A nanobody against a cytoplasmic protein from Corynebacterium mastitidis

The surface covered by this nanobody was a mostly helical face of a cytoplasmic protein from Corynebacterium mastitidis, where acidic side chains lay beside nonpolar ones. All structures were computed, and the effect of each swap was inferred from those predictions, with nothing measured.

Target sequence: MGIDHHRLYAETTELSESLPGAEVYSFTPGWEAARVCGKWFMLTTVLKEERIVILKAAPEDAMALRQMYREITTGYHMNKRHWITVRAGGGMSAELLRELVTDSYRAVLGTIPRSRRPLGWERYLA

Starting binder sequence: EVQLVESGGGLVRAGGSLRLSCAASLRDLGNSLYLVGWFRQDPGKEREFVAAILNIDGRTSYPDSVKGRFTISKDNARNAVYLQMNNLKPEDTAVYYCAVRRLGAPDPDYYYYWGQGTQVTVSS

Residues are numbered sequentially along each chain, without an antibody numbering scheme.

The first variant combined p.Ser32Gly, p.Ser61Tyr and p.Pro106Gly. Ser32 had grazed target Glu99, Ser61 had hydrogen-bonded to Gln67 and rested on Met68, and Pro106 had leaned on Leu125. Given these swaps, the binder was predicted to bind far better, and all three entered the running best. Gly32 still grazed Glu99, and Gly106 only brushed the target, but Tyr61 lay against Ala64, Gln67 and Met68. Broader nonpolar cover may have outweighed the lost hydrogen bond, though no swap was tested alone.

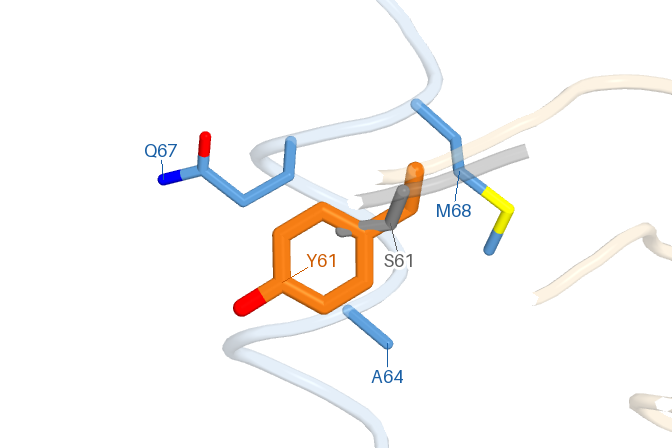
Binder p.Ser61Tyr beside Ala64, Gln67 and Met68, with the old side chain gray, the new one orange and target residues blue. These views use one predicted model apiece and draw its polar contacts as dashes; the text goes by what most predictions agree on, which may be fewer bonds.

Next came p.Arg59Trp, p.Thr60Trp and p.Ala105Tyr. Arg59 had hydrogen-bonded to the target's Met68 backbone and rested on Met68 and Tyr69, while Thr60 had skimmed Met68 and Ala105 had skimmed Leu125. The set was worth a look because it severely impaired predicted binding. No reliable pose emerged. Tryptophan cannot match arginine's flexible reach, and the added rings may have crowded the interface.

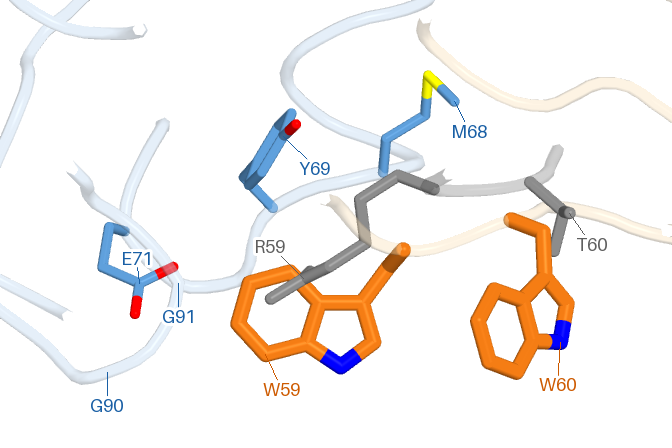
Binder p.Arg59Trp and p.Thr60Trp near target Met68, Tyr69 and Glu71.

The swaps p.Leu35Ile and p.Leu54Ile changed two leucines that touched target Met68, with Leu54 also reaching Tyr69. Once they were made, the modelled interaction was badly undermined. Both isoleucines kept those partners, so the contacts did not explain the loss. Isoleucine branches closer to the backbone, which may have altered the fit at either site.

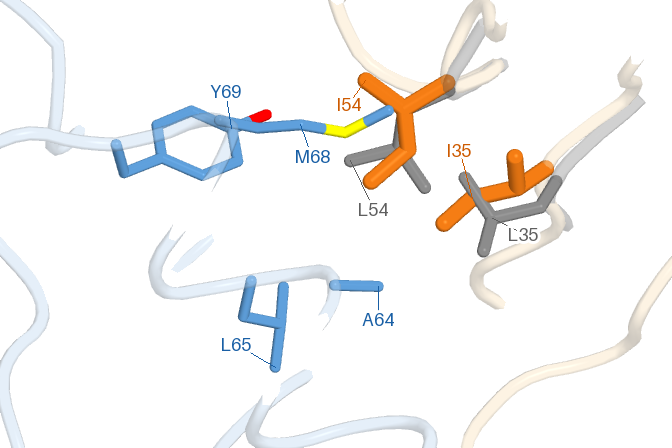
Binder p.Leu54Ile and p.Leu35Ile near target Leu65, Met68 and Tyr69.

Another variant paired p.Asp28Gly with p.Gly106Ile. Asp28 had made no lasting contact, and Gly106 had brushed target Arg106, Ala107 and Gly110. The pair was a likely improvement and joined the running best. Gly28 stayed clear of the target, whereas Ile106 settled against Arg106, Leu109, Trp121 and Leu125. Filling that largely nonpolar patch was the plausible cause, although an indirect effect of Gly28 remained possible.

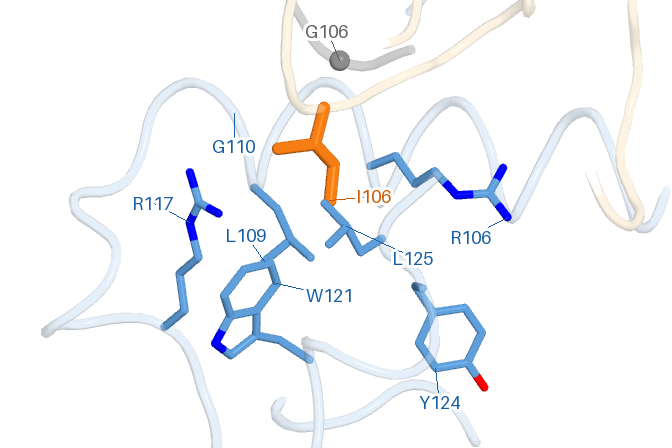
Binder p.Gly106Ile among target Arg106, Leu109, Trp121 and Leu125.

With p.Gly32Val and p.Asp57Asn, the changes fell on a glycine that grazed target Glu99 and an aspartate that both hydrogen-bonded to and lay against Tyr69. The model indicated greatly impaired binding. Val32 brushed Glu99 and Arg106, and Asn57 kept the hydrogen bond but not the packing. Losing the aspartate's charge or the glycine's backbone freedom could have been responsible.

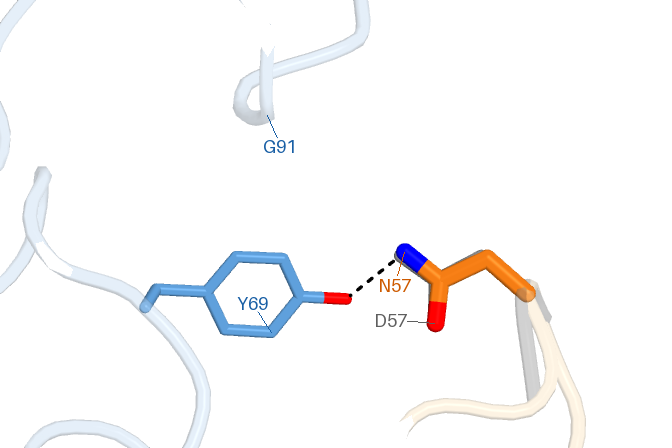
Binder p.Asp57Asn beside target Tyr69 and Gly91.

The swap p.Leu54Ile returned, now with p.Tyr61Met. Leu54 had touched target Met68 and Tyr69, and Tyr61 had covered Ala64 and Gln67 in the running best. With this pair, the binder was expected to bind better, and both swaps were kept. Ile54 touched only Met68, while Met61 spanned Ala64, Gln67 and Met68, perhaps because a flexible chain followed the helix better than a ring. The result also cast suspicion on p.Leu35Ile for the earlier loss, although the backgrounds differed.

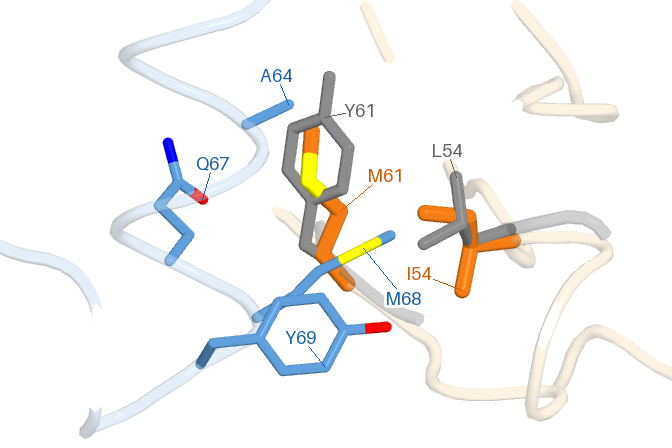
Binder p.Tyr61Met and p.Leu54Ile against target Ala64, Gln67, Met68 and Tyr69.

In CDR3, the third binding loop, came p.Gly104Thr and p.Tyr111Phe. The backbone of Gly104 had hydrogen-bonded to target Asp61, and Tyr111 had rested on Ala58. What merited attention was a steep fall in predicted binding. Thr104 merely grazed Asp61, Phe111 had no stable contact, and binder Ile106 lost Trp121. That more distant loss suggested that the loop had shifted.

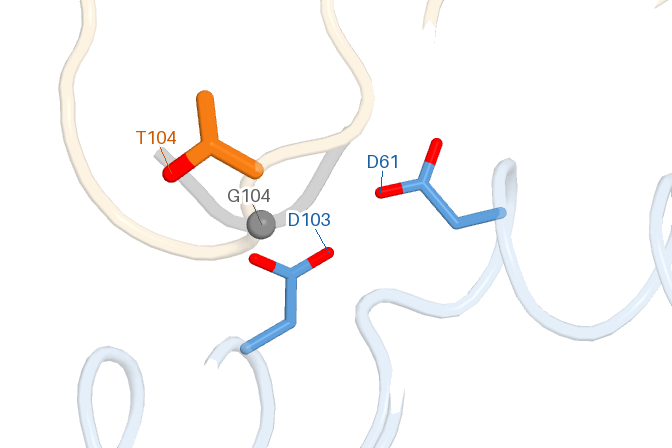
Binder p.Gly104Thr near target Asp61 and Asp103.

The next swaps were p.Leu33Arg and p.Ile56Phe. Leu33 had lain against target Leu96 and Glu99, and Ile56 against Glu95 and Leu96. With both in place, the predicted interaction was greatly weakened, and the binder could not be placed with confidence. Arginine might seem a natural partner for those glutamates, but the patch centered on a leucine, where either a charge or a bulky ring may have fitted poorly.

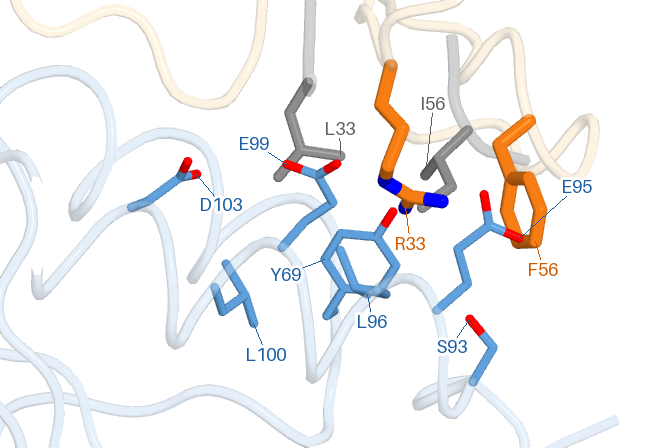
Binder p.Leu33Arg and p.Ile56Phe near target Glu95, Leu96 and Glu99.

Two reversions, p.Ile54Leu and p.Met61Ser, were tried with p.Ile106Thr. Ile54 had touched target Met68, Met61 had covered Ala64, Gln67 and Met68, and Ile106 had met Arg106, Trp121 and Leu125. The combination was likely a major setback. Leu54 regained Tyr69 and Ser61 its hydrogen bond to Gln67, but Ala64 was uncovered, and Thr106 only skimmed its surroundings. Nonpolar bulk at binder positions 61 and 106 seemed more valuable than the recovered contacts.

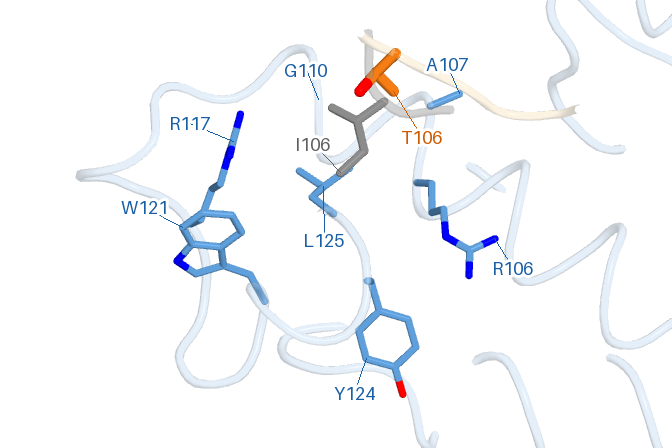
Binder p.Ile106Thr near target Arg106, Trp121 and Leu125.

Then came p.Leu33Ile, p.Ala52Leu and p.Gly104Asn. Leu33 had rested on target Leu96 and Glu99, Ala52 had grazed Met68, and Gly104 had bonded to Asp61. The model returned much poorer binding. Each new residue kept those contacts, and binder Ala105 gained Ala107. However, Ile106 lost Trp121, Arg101 stopped packing on Glu60, and Tyr112 lost its hydrogen bond to Glu60. The cost apparently lay in a rearranged CDR3.

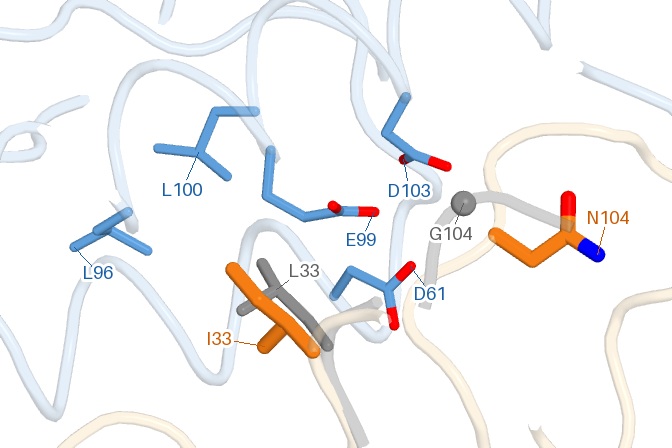
Binder p.Leu33Ile and p.Gly104Asn with target Asp61, Leu96, Glu99 and Asp103.

The pair p.Thr60Gln and p.Leu103Arg replaced a threonine at the edge of target Met68 and a leucine seated on Asp61 and Leu65. So changed, the binder was predicted to bind far worse. Gln60 still skimmed Met68, but Arg103 left the leucine's site and only brushed target Asp103. Binder Arg101 gained packing on Asp61, while Gly104 lost its hydrogen bond and Ile106 lost Arg106 and Trp121. Leu103 had probably anchored the loop.

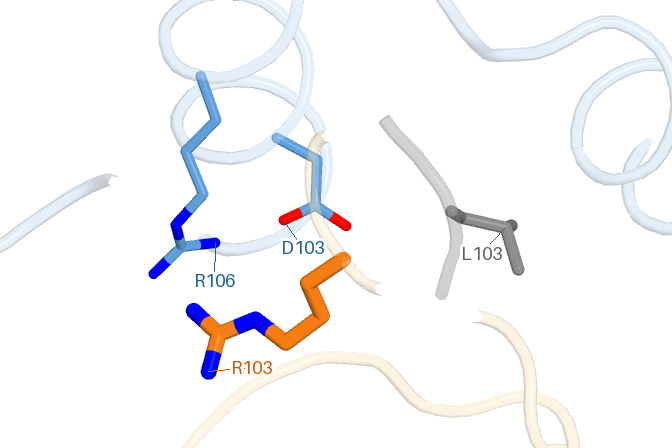
Binder p.Leu103Arg near target Asp103 and Arg106, with the old binder laid onto the new pose.

A further variant carried p.Asp57Leu, p.Met61Leu and p.Arg102Ser. Asp57 had bonded to target Tyr69, Met61 had spanned Ala64, Gln67 and Met68, and Arg102 had just reached Ala126. It deserved a look for its sharply reduced predicted binding. No trustworthy pose was found. Leucine could not supply the aspartate's side-chain hydrogen bond, which offered one explanation, but the other swaps may have contributed.

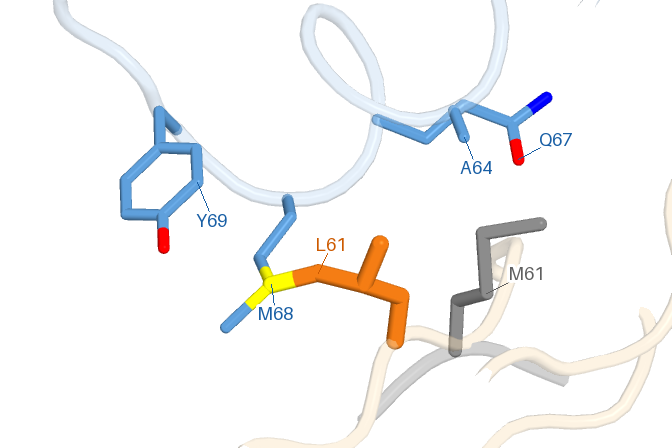
Binder p.Met61Leu near target Ala64, Gln67 and Met68.

The swaps p.Ile56Asp and p.Tyr112Ile altered separate patches. Ile56 had rested on target Glu95 and Leu96, and Tyr112 had lain against Glu60 and hydrogen-bonded to it. After these changes, the computed interaction was severely undermined, and the pose was uncertain. Aspartate would have brought negative charge toward Glu95 and Glu99, while isoleucine lacked the hydroxyl to bond with Glu60.

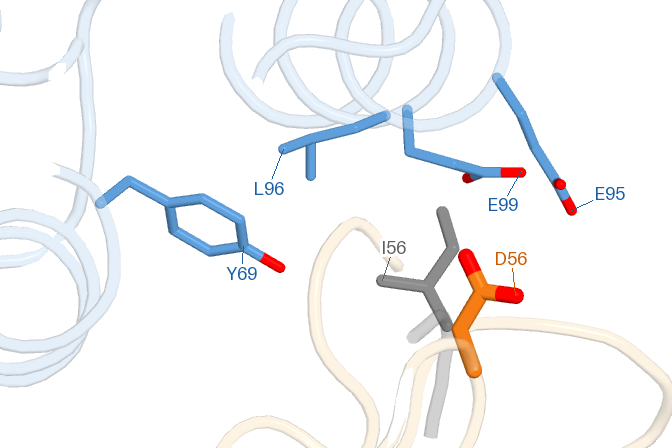
Binder p.Ile56Asp near target Glu95, Leu96 and Glu99, with the variant laid onto the earlier design's pose.

Next were p.Asp57Ile, p.Met61Thr and p.Arg101Tyr. Asp57 had bonded to target Tyr69, Met61 had covered Ala64, Gln67 and Met68, and Arg101 had formed salt bridges with Glu60 and Asp61. This was a large predicted setback, with no dependable pose. Neutral tyrosine could not form those salt bridges, but the other swaps also removed a polar group and nonpolar reach, so the cause stayed unresolved.

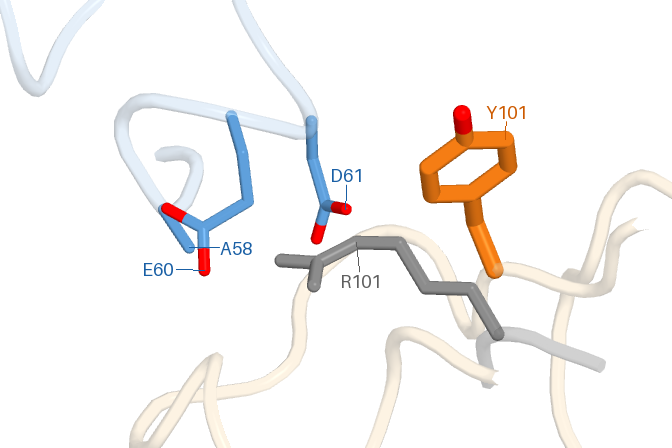
Binder p.Arg101Tyr near target Ala58, Glu60 and Asp61.

One variant touched all three binding loops with p.Leu33Pro, p.Arg59Lys and p.Gly104Glu. Leu33 had met target Leu96 and Glu99, Arg59 had engaged Met68 and Tyr69, and Gly104 had bonded to Asp61. The prediction was for heavily impaired binding, and no convincing complex formed. Proline may have distorted its loop, lysine lacked arginine's flat bonding group, and glutamate risked repulsion from target Asp61 and Asp103.

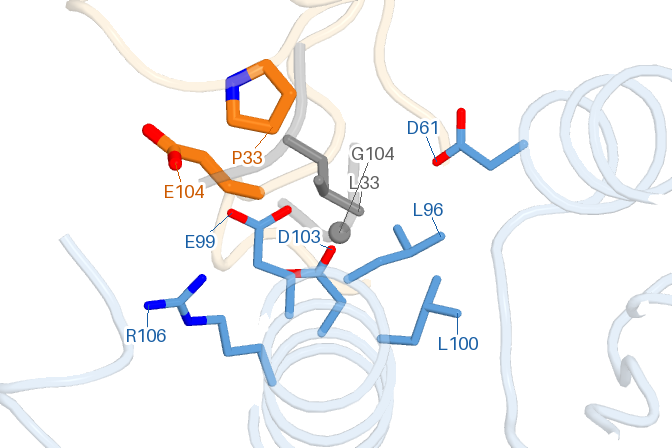
Binder p.Leu33Pro and p.Gly104Glu near target Asp61, Leu96, Glu99 and Asp103.

The set p.Leu35Gly, p.Arg59Gln and p.Arg102Lys followed. Leu35 had touched target Met68, Arg59 had bonded to that residue's backbone, and Arg102 had grazed Ala126. Given this set, the binder was expected to bind much more weakly. Gly35 lost contact, and Gln59 rested on Met68 and Tyr69 without the hydrogen bond. Lys102 gained a bond to the Ala126 backbone, apparently too little to offset the looser hold on Met68.

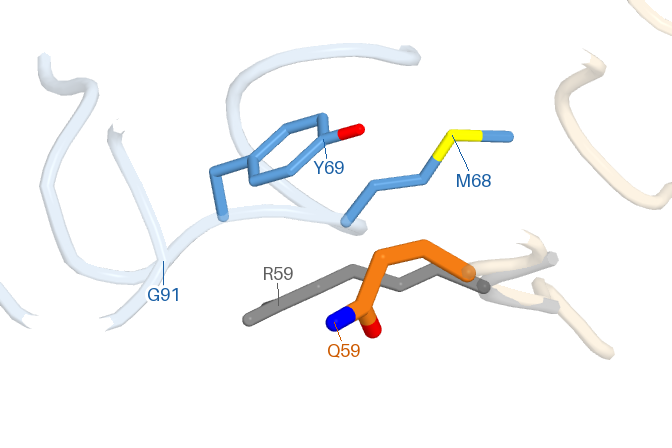
Binder p.Arg59Gln beside target Met68 and Tyr69.

Another set comprised p.Leu35Val, p.Arg102His and p.Tyr111Ser, at residues that had respectively touched target Met68, grazed Ala126 and rested on Ala58. It was notable for a large drop in modelled binding. Val35 still reached Met68 and His102 pressed on Ala126, but Ser111 made no lasting contact. Losing the tyrosine may have mattered, as may leucine's particular shape at position 35.

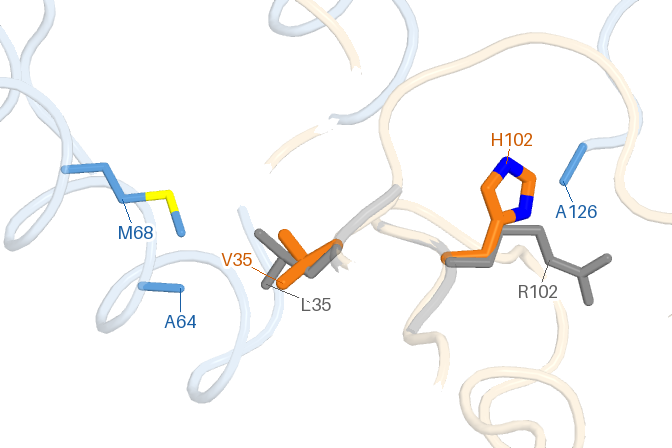
Binder p.Arg102His and p.Leu35Val with target Ala64, Met68 and Ala126.

The swap p.Ile56Ala was paired with p.Gly104Asn. Ile56 had lain against target Glu95 and Leu96, and Gly104 had bonded to Asp61. Once both were made, the predicted interaction was much weaker. Ala56 only brushed Tyr69 and Leu96. Asn104 kept the Asp61 bond, added one to the Ala58 backbone and leaned on Asp103. These gains seemingly could not repay the lost nonpolar contact or the loss of glycine's flexibility.

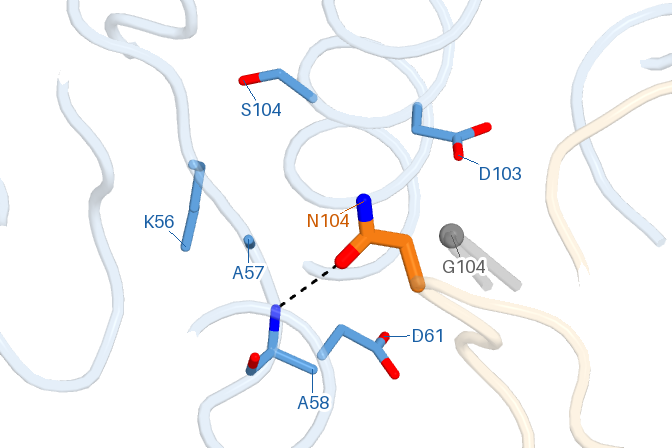
Binder p.Gly104Asn near target Ala58, Asp61 and Asp103.

The best design overall was therefore the sixth variant, which carried p.Asp28Gly, p.Ser32Gly, p.Leu54Ile, p.Ser61Met and p.Pro106Ile relative to the start. Its interface was modelled with confidence, and its predicted binding was far better than that of the starting binder.

Final binder sequence: EVQLVESGGGLVRAGGSLRLSCAASLRGLGNGLYLVGWFRQDPGKEREFVAAIINIDGRTMYPDSVKGRFTISKDNARNAVYLQMNNLKPEDTAVYYCAVRRLGAIDPDYYYYWGQGTQVTVSS

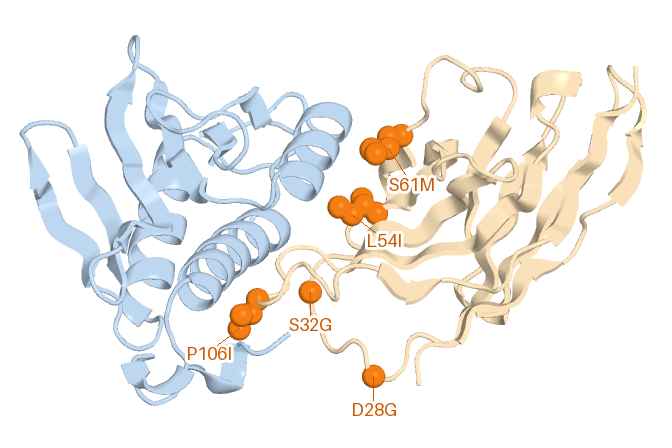
The final complex, with the target pale blue, the binder pale orange and side chains that differ from the start as orange spheres.

The predictions favored nonpolar cover held in place by specific polar contacts, though every swap was made in company, so single-position preferences remained inferences. Around target Met68, they favored binder Leu35, Ile54 and a long, flexible Met61, with Arg59 bonding to the target backbone and Asp57 to Tyr69. Target Leu96 suited the aliphatic Leu33 and Ile56, and the patch at Trp121 and Leu125 suited Ile106. The acidic Glu60 and Asp61 were best met by a positive Arg101, the hydroxyl of Tyr112 and the backbone of Gly104, with Leu103 on Leu65 and Tyr111 on Ala58.

The predictions argued against charges at binder positions 33, 56 and 103, any tested side chain at 104, replacements for Leu35 or Arg59, and small polar residues at 61 and 106. They also gave no support to trading an established nonpolar contact for an extra hydrogen bond.